An arginine, set on a helix close to a pair of phenylalanines, marked one edge of the binding site on the target, a methyltransferase domain-containing protein from Planctomycetota. The binder was a 73-residue minibinder that faced this site with two helices. All structures and outcomes here were computed rather than measured, so the effects are plausible but unverified predictions.

Target sequence: MNGPEIVGDYLHKEYPKQFAKTEFWKQIKRTVNGEPVSDQDIDLIVKQIISQLDLQPNDHLLDLGCGNGALASRLFSQCKQYTGVDFSEYLLSVAEEYFCPRDGIRYIQSDIRQTQNFVSAATSANKVLIYGCIGYLHRHEVKMLLHDLKTALCGLSTILIGNVADESRAGEFFRARSVNDYLLDDPSSPIGVWWEQAEWKKIGDELGFQTTCVSMRDDFYGSRYRYDVVFENNHAPKSVG

Starting binder sequence: MSEEEMKEELLKIYKEFQKEFKEMYKVLSELRKEAEGMSGKSREKMEERIEEMFEIVDYRELQLEHLMKKILQ

The two are predicted to dock like this:
């Protein structure tokens, strides 16, 4: 073996590369039982996002943790501007190559916890999406992110945090998988932090948001253990364009 | 053994497990198709066991993958 650094780089840079560039769902582990989530389930995710964010033609959507842009591409016709943020150089290279079809679509490489690194490029954003990644932030980091977004985005109307692991369902989830030793408050665990739905209301009240937790349809693959959270800014126009 | 050599060995083991997980999913998918040819209570029981195994395998793959990311950065 001639390259130890090549081996280390393999895992950090090569995990998504083990799949073809067009296997977008596998690259970001949006799979069930080793196969990409069905087109029907993706469509349910997209419909929920459009509905809960109340996406309008003149919206600027800020997508935190956008990965390779595959999910986002289903939203481009529903808004005027889109800014995707992800820390993965490789996934963003896929996004730039396959999911950047027009002016108004932009991608920024940044850690979403470092809001100063991306908000100046998206100050007109009025809708925020955080889908499938919130569990990898500590609770205090989540609260700080929400505070910073509200402060920096003067037109902010709605934030959707999607696919949150429901702490009230964790026992059932791990029992079904024969797991007895699990952590619910560890962003470095395989699923990350699990949240009780009531915790979000407390955060929303402290930050000046109206907070709603919403479920997917019962036949959605994640509905048993996951839910979405919607934060509405109390003083923002309802249909900001 | 150097830290670099240990990481190389761990990667080899990880790649072997990836192949094994793919094979497990393949076998479970085949069993799911066979269950479609059954009827009544026997089908229900078989489908339930197959889905339980899918859940176990899926989570174990996630655990290993996550551990590898933590060890190797």
């Amino acid at each position: 073996m001639n390259g130890p650094e090549i081996v280390g780089d393999y895992l950090h840079k090569e995990y998504p590369k083990q799949f073809a560039k067009t296997e977008f769902w596998k690259q970001i582990k949006r799979t069930v039982n080793g196969e990409p989530v069905s087109d029907q389930d993706i469509d349910l995710i997209v419909k929920q996002i459009i509905s809960q964010l109340d996406l309008q033609p003149n919206d600027h959507l800020l997508d935190l943790g956008c990965g390779n842009g595959a999910l986002a591409s289903r939203l481009f016709s529903q808004c005027k501007q889109y800014t995707g943020v992800d820390f993965s150089e490789y996934l963003l290279s896929v996004a730039e190559e396959y999911f950047c079809p027009r002016d108004g679509i932009r991608y920024i490489q940044s850690d979403i916890r470092q809001t100063q690194n991306f908000v100046s490029a998206a100050t007109s954003a009025n809708k925020v999406l955080i889908y499938g990644c919130i569990g990898y932030l500590h609770r205090h980091e989540v609260k700080m992110l929400l505070h910073d977004l509200k402060t920096a985005l003067c037109g902010l109307s709605t934030i959707l945090i999607g696919n949150v692991a429901d702490e009230s369902r964790a026992g059932e989830f791990f029992r079904a998988r024969s797991v007895n030793d699990y952590l619910l408050d560890d962003p470095s665990s395989p699923i990350g932090v699990w949240w009780e739905q009531a915790e979000w209301k407390k955060i929303g009240d402290e930050l000046g948001f109206q907070t709603t937790c919403v479920s997917m349809r019962d036949d959605f693959y994640g509905s048993r253990y996951r839910y979405d959270v919607v934060f509405e800014n109390n003083h923002a126009p309802k249909s900001v364009g | 053994m150097s830290e670099e050599e240990m990481k190389e060995e761990l990667l080899k083991i990880y790649k072997e497990f990836q192949k094994e997980f793919k094979e497990m999913y393949k076998v479970l998918s085949e069993l799911r198709k066979e269950a479609e040819g059954m009827s009544g209570k026997s089908r229900e029981k078989m489908e339930e066991r197959i889905e339980e195994m899918f859940e176990i395998v899926d989570y174990r793959e996630l655990q290993l993958e996550h551990l590898m990311k933590k060890i190797l950065q």

In the starting model, the binder's first helix lay along the target's Y10, L11 and Q18 and reached its loop at N33 and G34. The second helix met the target's K29, the patch around F173, F174 and that arginine, R177, and the loop from S188 to I191. Each trial was made on the best design so far, called the template, and compared with it.

The Q73T variant was predicted to associate with the target about as readily as the template. The binder's last residue, in a loop beyond the second helix, rested against the target's H12 as either glutamine or threonine, suggesting that the contact did not need the longer side chain. The binder's E4 lost its contact with the target's P4. The edit was not kept.

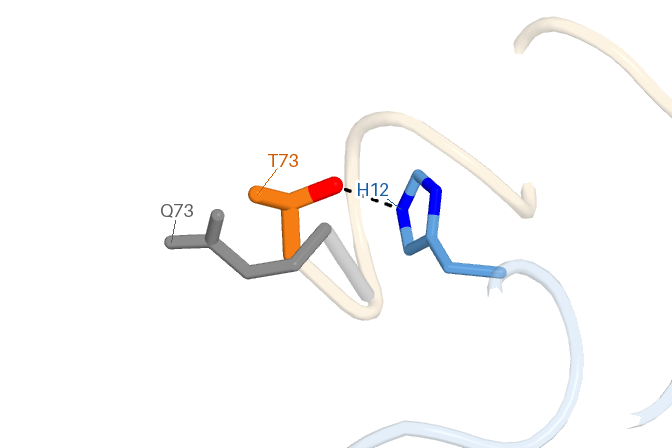
Q73T beside the target's H12, with the old side chain in gray, the new one in orange and target residues in blue. Here and below, any dashes link polar atoms that lie close in one sampled model; only those that persist from model to model count as bonds in the text.

With Q63N, the binder's predicted affinity fell. Q63, on the second helix, had only grazed the target's P190, yet the variant with the shorter asparagine could not be placed on the target with confidence. So faint a contact did not explain the loss, and glutamine stayed.

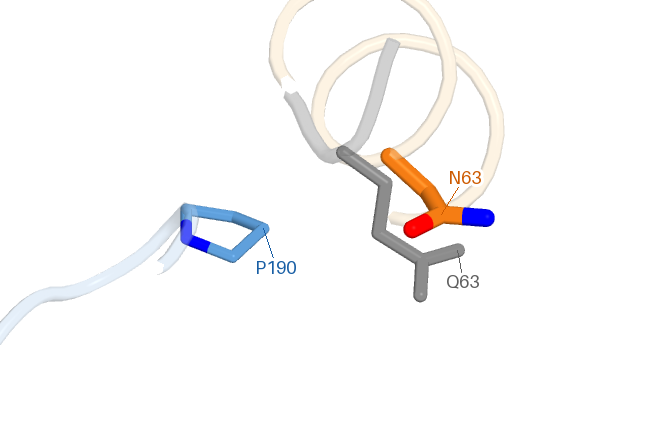
Q63N with the target's P190.

E65L was predicted to improve binding. On the second helix, E65 had packed against the target's Y15 and K29 and formed a salt bridge with the lysine. Leucine gave up the charge pair, kept the packing and also reached the target's L11. A ring, a leucine and the hydrocarbon stem of a lysine make a largely nonpolar surface, which may have suited leucine better than a carboxylate.

Elsewhere, the binder's D58 gained a hydrogen bond to the backbone of the target's N33, and its L62 met the target's K29. The binder's Y59 exchanged the target's I191 for P190, while its E4 and K15 left the target's P4 and Y10, respectively. This variant became the template.

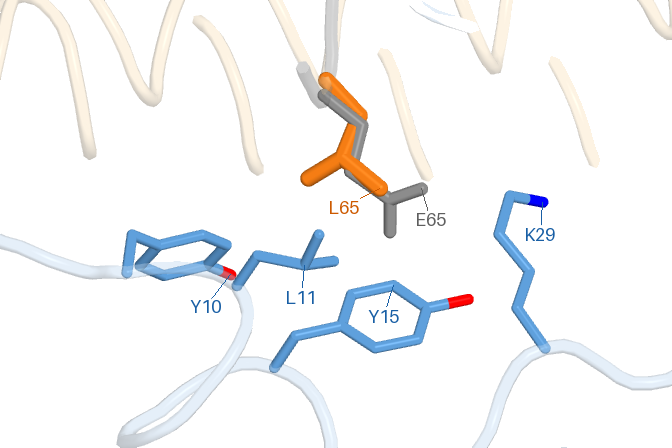
E65L among the target's Y10, L11, Y15 and K29.

Swapping in E4D was expected to leave an about equally good binder. Near the start of the first helix, E4 now only brushed the target's I6, and the shorter aspartate found no lasting partner. There seemed to be little to lose here, and the template was unchanged.

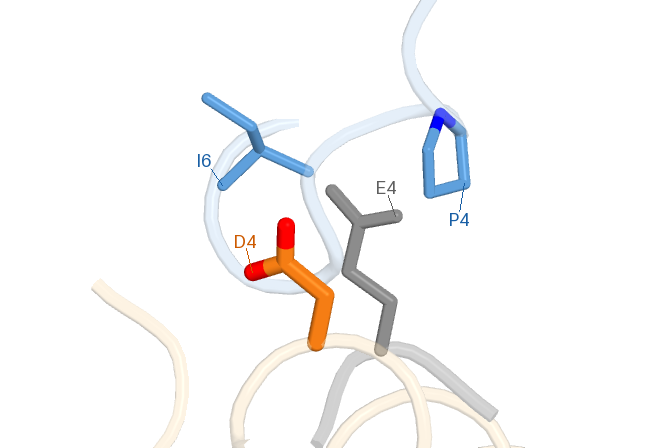
E4D near the target's P4 and I6.

The Q18T/Y25S variant was predicted to associate less readily than the template. Both edits shortened side chains on the first helix. The binder's Q18 had hydrogen-bonded to the target's own Q18, which threonine only skimmed. Y25 had lain against the target's N33 and G34, whereas serine made no stable contact. The salt bridge from the binder's E61 to the target's K29 also disappeared. Lost reach was a plausible cause, but the cost could not be divided between the edits, and neither was kept.

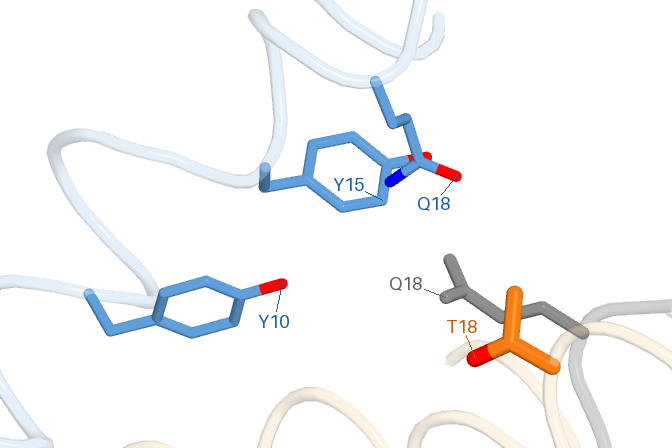
Q18T with the target's Y10, Y15 and Q18.

F54I lowered the modelled affinity. This second-helix position packed against the target's N33 both before and after, so the contacts alone did not account for the result. A flat ring may have covered the asparagine better than a branched aliphatic side chain could. The template kept its phenylalanine.

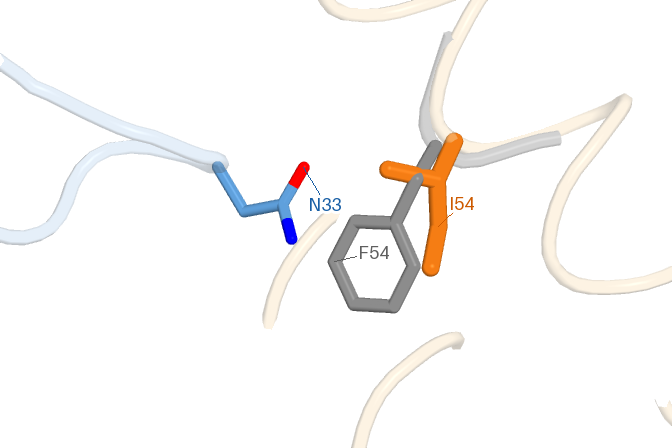
F54I against the target's N33.

E4R made no real difference to predicted binding. Arginine reversed the charge and added length, but it lost the glutamate's light touch on the target's I6 and settled on nothing else. The edit was left out.

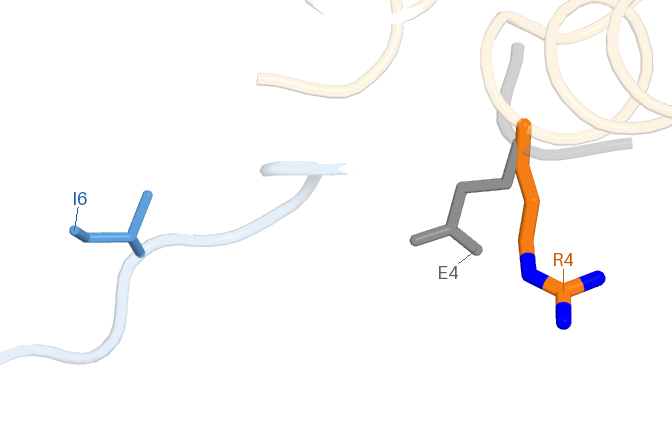
E4R near the target's I6.

Swapping in Y25I gave what was predicted to be a weaker binder. Isoleucine still met the target's G34 but no longer its N33, and the hydrogen bond between the binder's Q18 and the target's Q18 was lost as well. As with the earlier serine, a smaller side chain failed to span the loop, which suggested that the breadth of the tyrosine ring mattered. Y25 was retained.

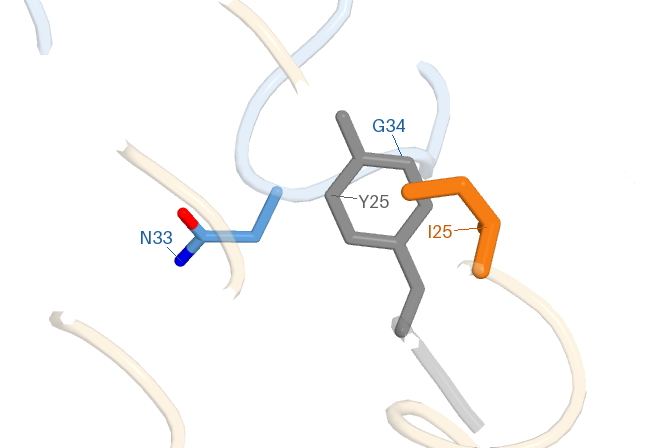
Y25I beside the target's N33 and G34.

The E4K variant was computed to associate about as readily as the template. Like arginine, lysine made no persistent contact in place of the glancing one with the target's I6. Charge at this end of the first helix appeared unimportant, and the edit was not adopted.

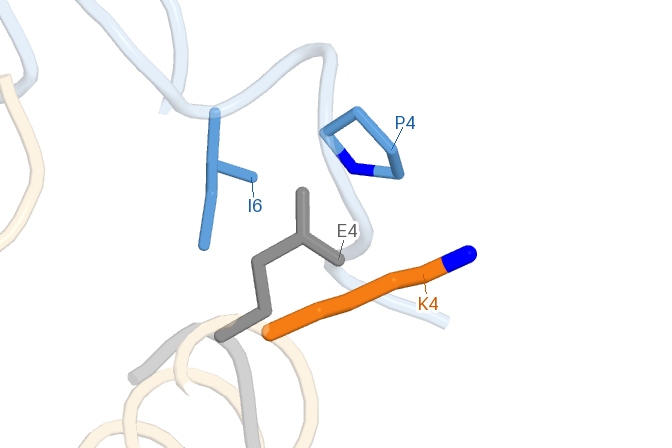
E4K near the target's P4 and I6.

With E55F, predicted affinity dropped. On the second helix, E55 had packed against the target's R177. Phenylalanine kept that contact and added the target's F173 and V179, but the binder shifted on the target. Its Y14 picked up the target's L11, its K15 the target's Y10, and its D58 formed a salt bridge with the target's K29.

In exchange, D58 lost its hydrogen bond to the backbone of the target's N33, the binder's I56 left the target's R177, and the hydrogen bond between the two Q18 residues broke. The ring may have been too bulky to fit without disturbing the rest of the interface, and it offered no charge to complement the arginine. It was discarded.

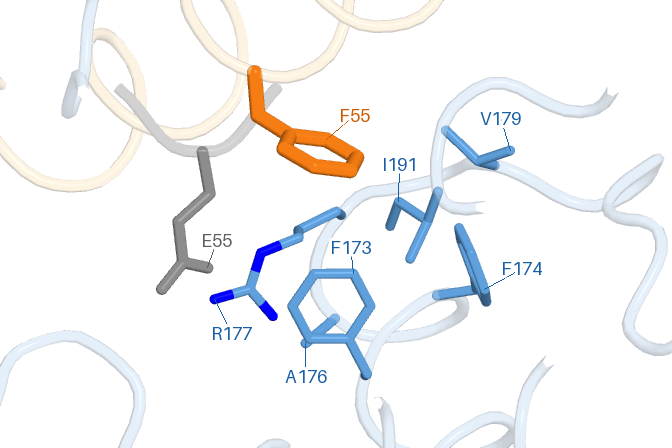
E55F with the target's F173, F174, A176, R177, V179 and I191.

Y59I/H66N was expected to impair binding. Both positions lay on the second helix. Y59 had bridged the target's F173, F174, R177, V179 and P190, while isoleucine held only R177 and V179. H66 had packed against the target's Y136 and P190 and hydrogen-bonded to the P190 backbone. Asparagine bonded instead to the backbone of the target's S188 and rested on S189 and P190. The binder's D58 also lost its hydrogen bond to the target's N33. Leaving the phenylalanines uncovered could well have been costly, though neither edit was tested alone. Both were dropped.

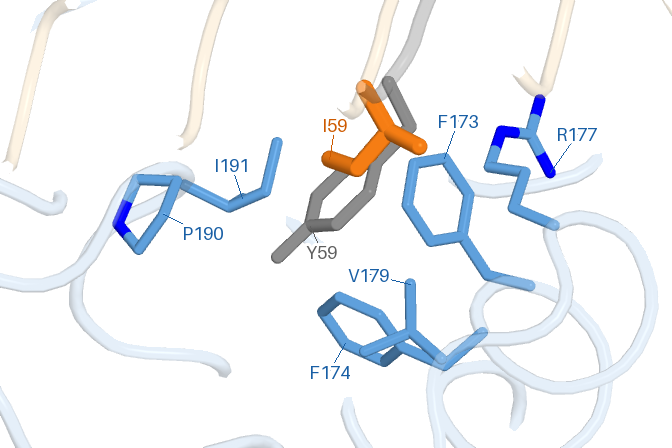
Y59I with the target's F173, F174, R177, V179, P190 and I191.

Swapping in E4F left predicted binding about as strong as before. Even a large nonpolar ring failed to settle against the target's I6. Acidic, basic and aromatic replacements had all behaved alike, so position 4 evidently lay outside the working interface. Glutamate remained.

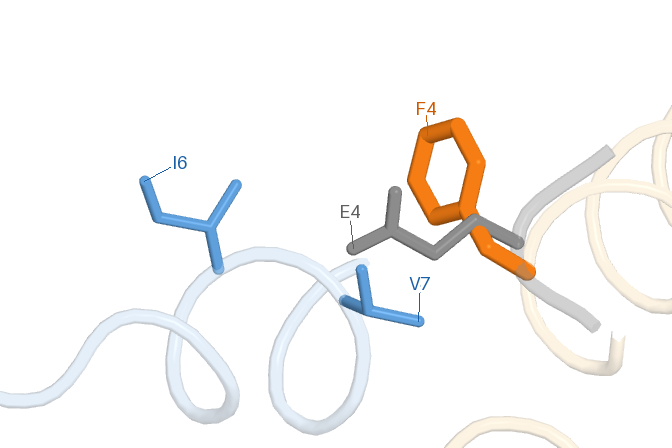
E4F near the target's I6 and V7.

The E55D variant was predicted to associate more readily than the template. Aspartate preserved the packing against the target's R177 and added a salt bridge to it that glutamate had not made. Being one methylene shorter, it presumably held its carboxylate at a better distance from the guanidinium group, without the bulk that phenylalanine had brought. The edit joined E65L in the template.

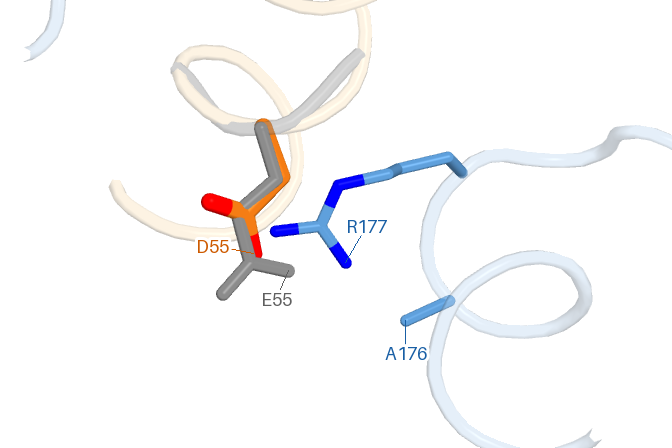
E55D beside the target's A176 and R177.

With D58F/L62I, modelled affinity fell sharply. In the middle of the second helix, D58 had hydrogen-bonded to the backbone of the target's N33, and L62 had sat between the target's K29 and P190. The variant had no reliable docked position, so its contacts could not be read. Phenylalanine's side chain cannot make that hydrogen bond, and isoleucine branches closer to the backbone than leucine. Either change might have spoiled the fit, and neither was carried forward.

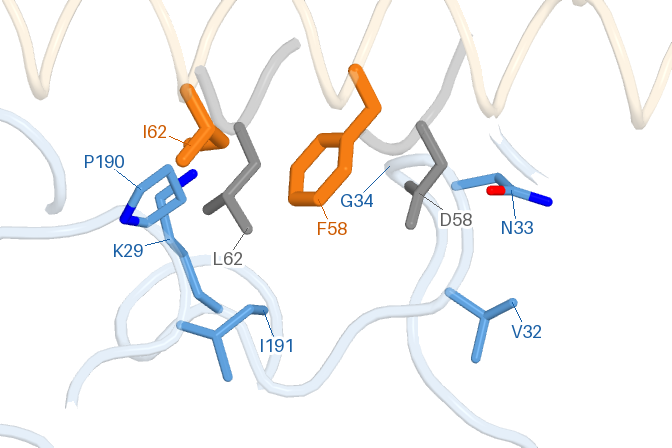
D58F/L62I with the target's K29, V32, N33, G34, P190 and I191.

D58I/L65V was predicted to impair binding severely. Again the model could not settle on a bound arrangement. Isoleucine removed the carboxylate that had bonded to the target's N33 backbone, and valine was shorter than the leucine that had reached the target's L11, Y15 and K29. Both large losses involved a nonpolar replacement for D58, which pointed toward that residue, but each carried a second edit that could have been responsible. The template stood.

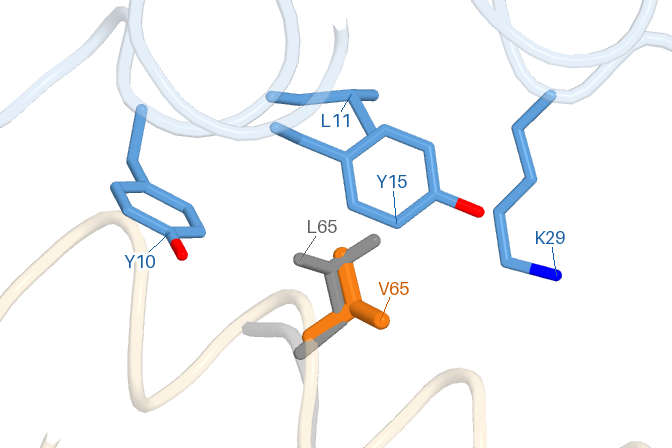
L65V, with the variant laid onto the earlier design's pose, among the target's Y10, L11, Y15 and K29.

Swapping in R60K/L72F was expected to give an about equally good binder. On the second helix, R60 had hydrogen-bonded to the backbone of the target's S178, while lysine made no sustained contact. Near the end of that helix, phenylalanine kept the packing of L72 against the target's Y10, added V7, and made a backbone-to-backbone hydrogen bond with the target's D9. The binder's Y59 also regained the target's I191. A loss and a gain may have cancelled, or both may have been minor. Neither edit was kept.

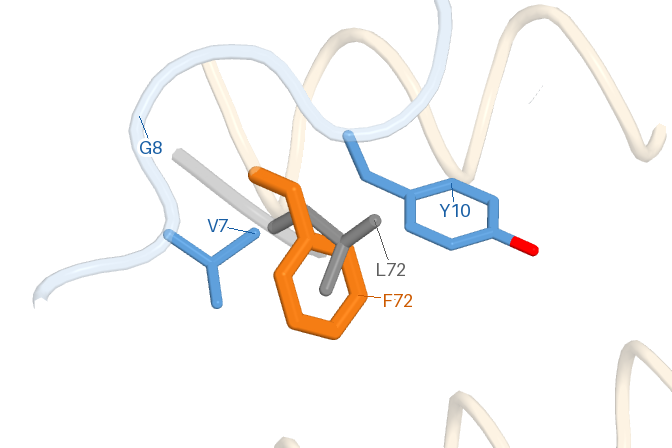
L72F with the target's V7, G8 and Y10.

The S29R/K69N variant was predicted to associate more readily than the template. Neither original residue had been in steady contact with the target. The new arginine, on the first helix, only grazed the target's N33 and E35. The asparagine, on the second, hydrogen-bonded to the backbone of the target's Y10 and L11 and packed against that leucine, while the binder's H66 let go of the target's Y136. A short amide is well suited to pairing with exposed backbone, making N69 the likelier contributor, although no variant isolated it. Both edits entered the template.

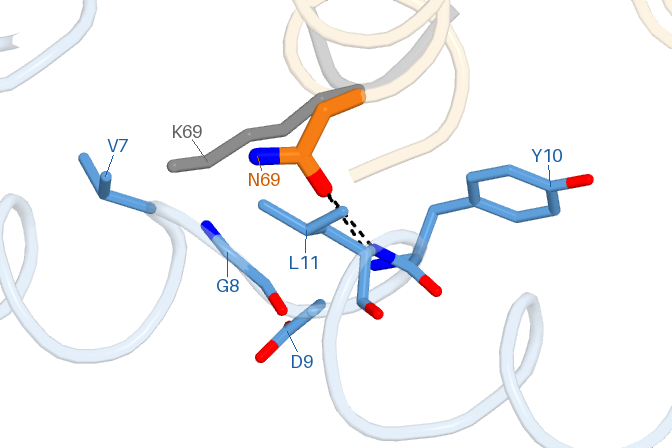
K69N with the target's V7, G8, D9, Y10 and L11.

With E30K, predicted affinity held about steady. This first-helix position made no lasting contact with the target under either charge. The binder's Y59 picked up the target's I191 and its R60 hydrogen-bonded to the backbone of the target's R177, but these distant changes brought no clear benefit. The edit was not kept.

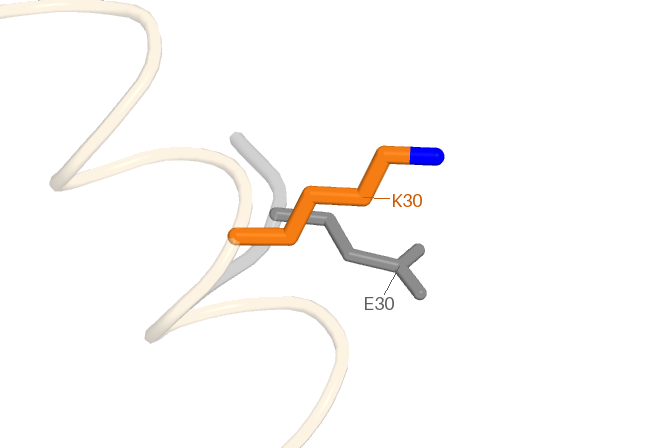
E30K, with no target residue close enough to be drawn.

The best design overall carried S29R/E55D/E65L/K69N. It was predicted to bind far better than the starting design, with a confidently modelled interface.

Final binder sequence: MSEEEMKEELLKIYKEFQKEFKEMYKVLRELRKEAEGMSGKSREKMEERIEEMFDIVDYRELQLLHLMNKILQ

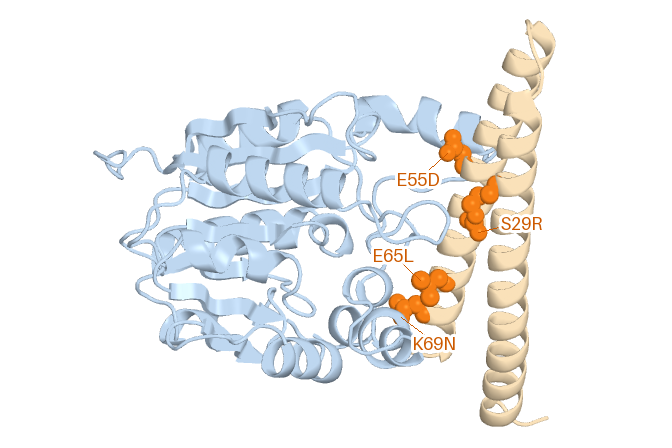
The whole final complex, with the target in pale blue, the binder in pale orange and the side chains that differ from the start as orange spheres.

Against this target, the predictions favored an interface carried mainly by the binder's second helix. The clearest preferences were a short acid at position 55, paired with the target's R177, and leucine at 65, against the target's Y10, L11, Y15 and K29. They also favored phenylalanine at 54 and tyrosine at 25, both lying on the target's loop at N33, and glutamine at 63 beside its P190.

Support for other positions came only from paired edits. There the predictions favored asparagine at 69 and aspartate at 58 for hydrogen bonds to target backbone, a broad aromatic at 59 over the target's F173 and F174, and leucine at 62 and histidine at 66 against its P190. On the first helix, they favored glutamine at 18 to reach the target's Q18, and arginine at 29 alongside N69.

The changes to avoid were bulk at 55, smaller side chains in place of the interface rings, shortening at 63 and, probably, nonpolar residues at 58. Binder positions 4, 30 and 73 tolerated the replacements tried and offered no predicted gain.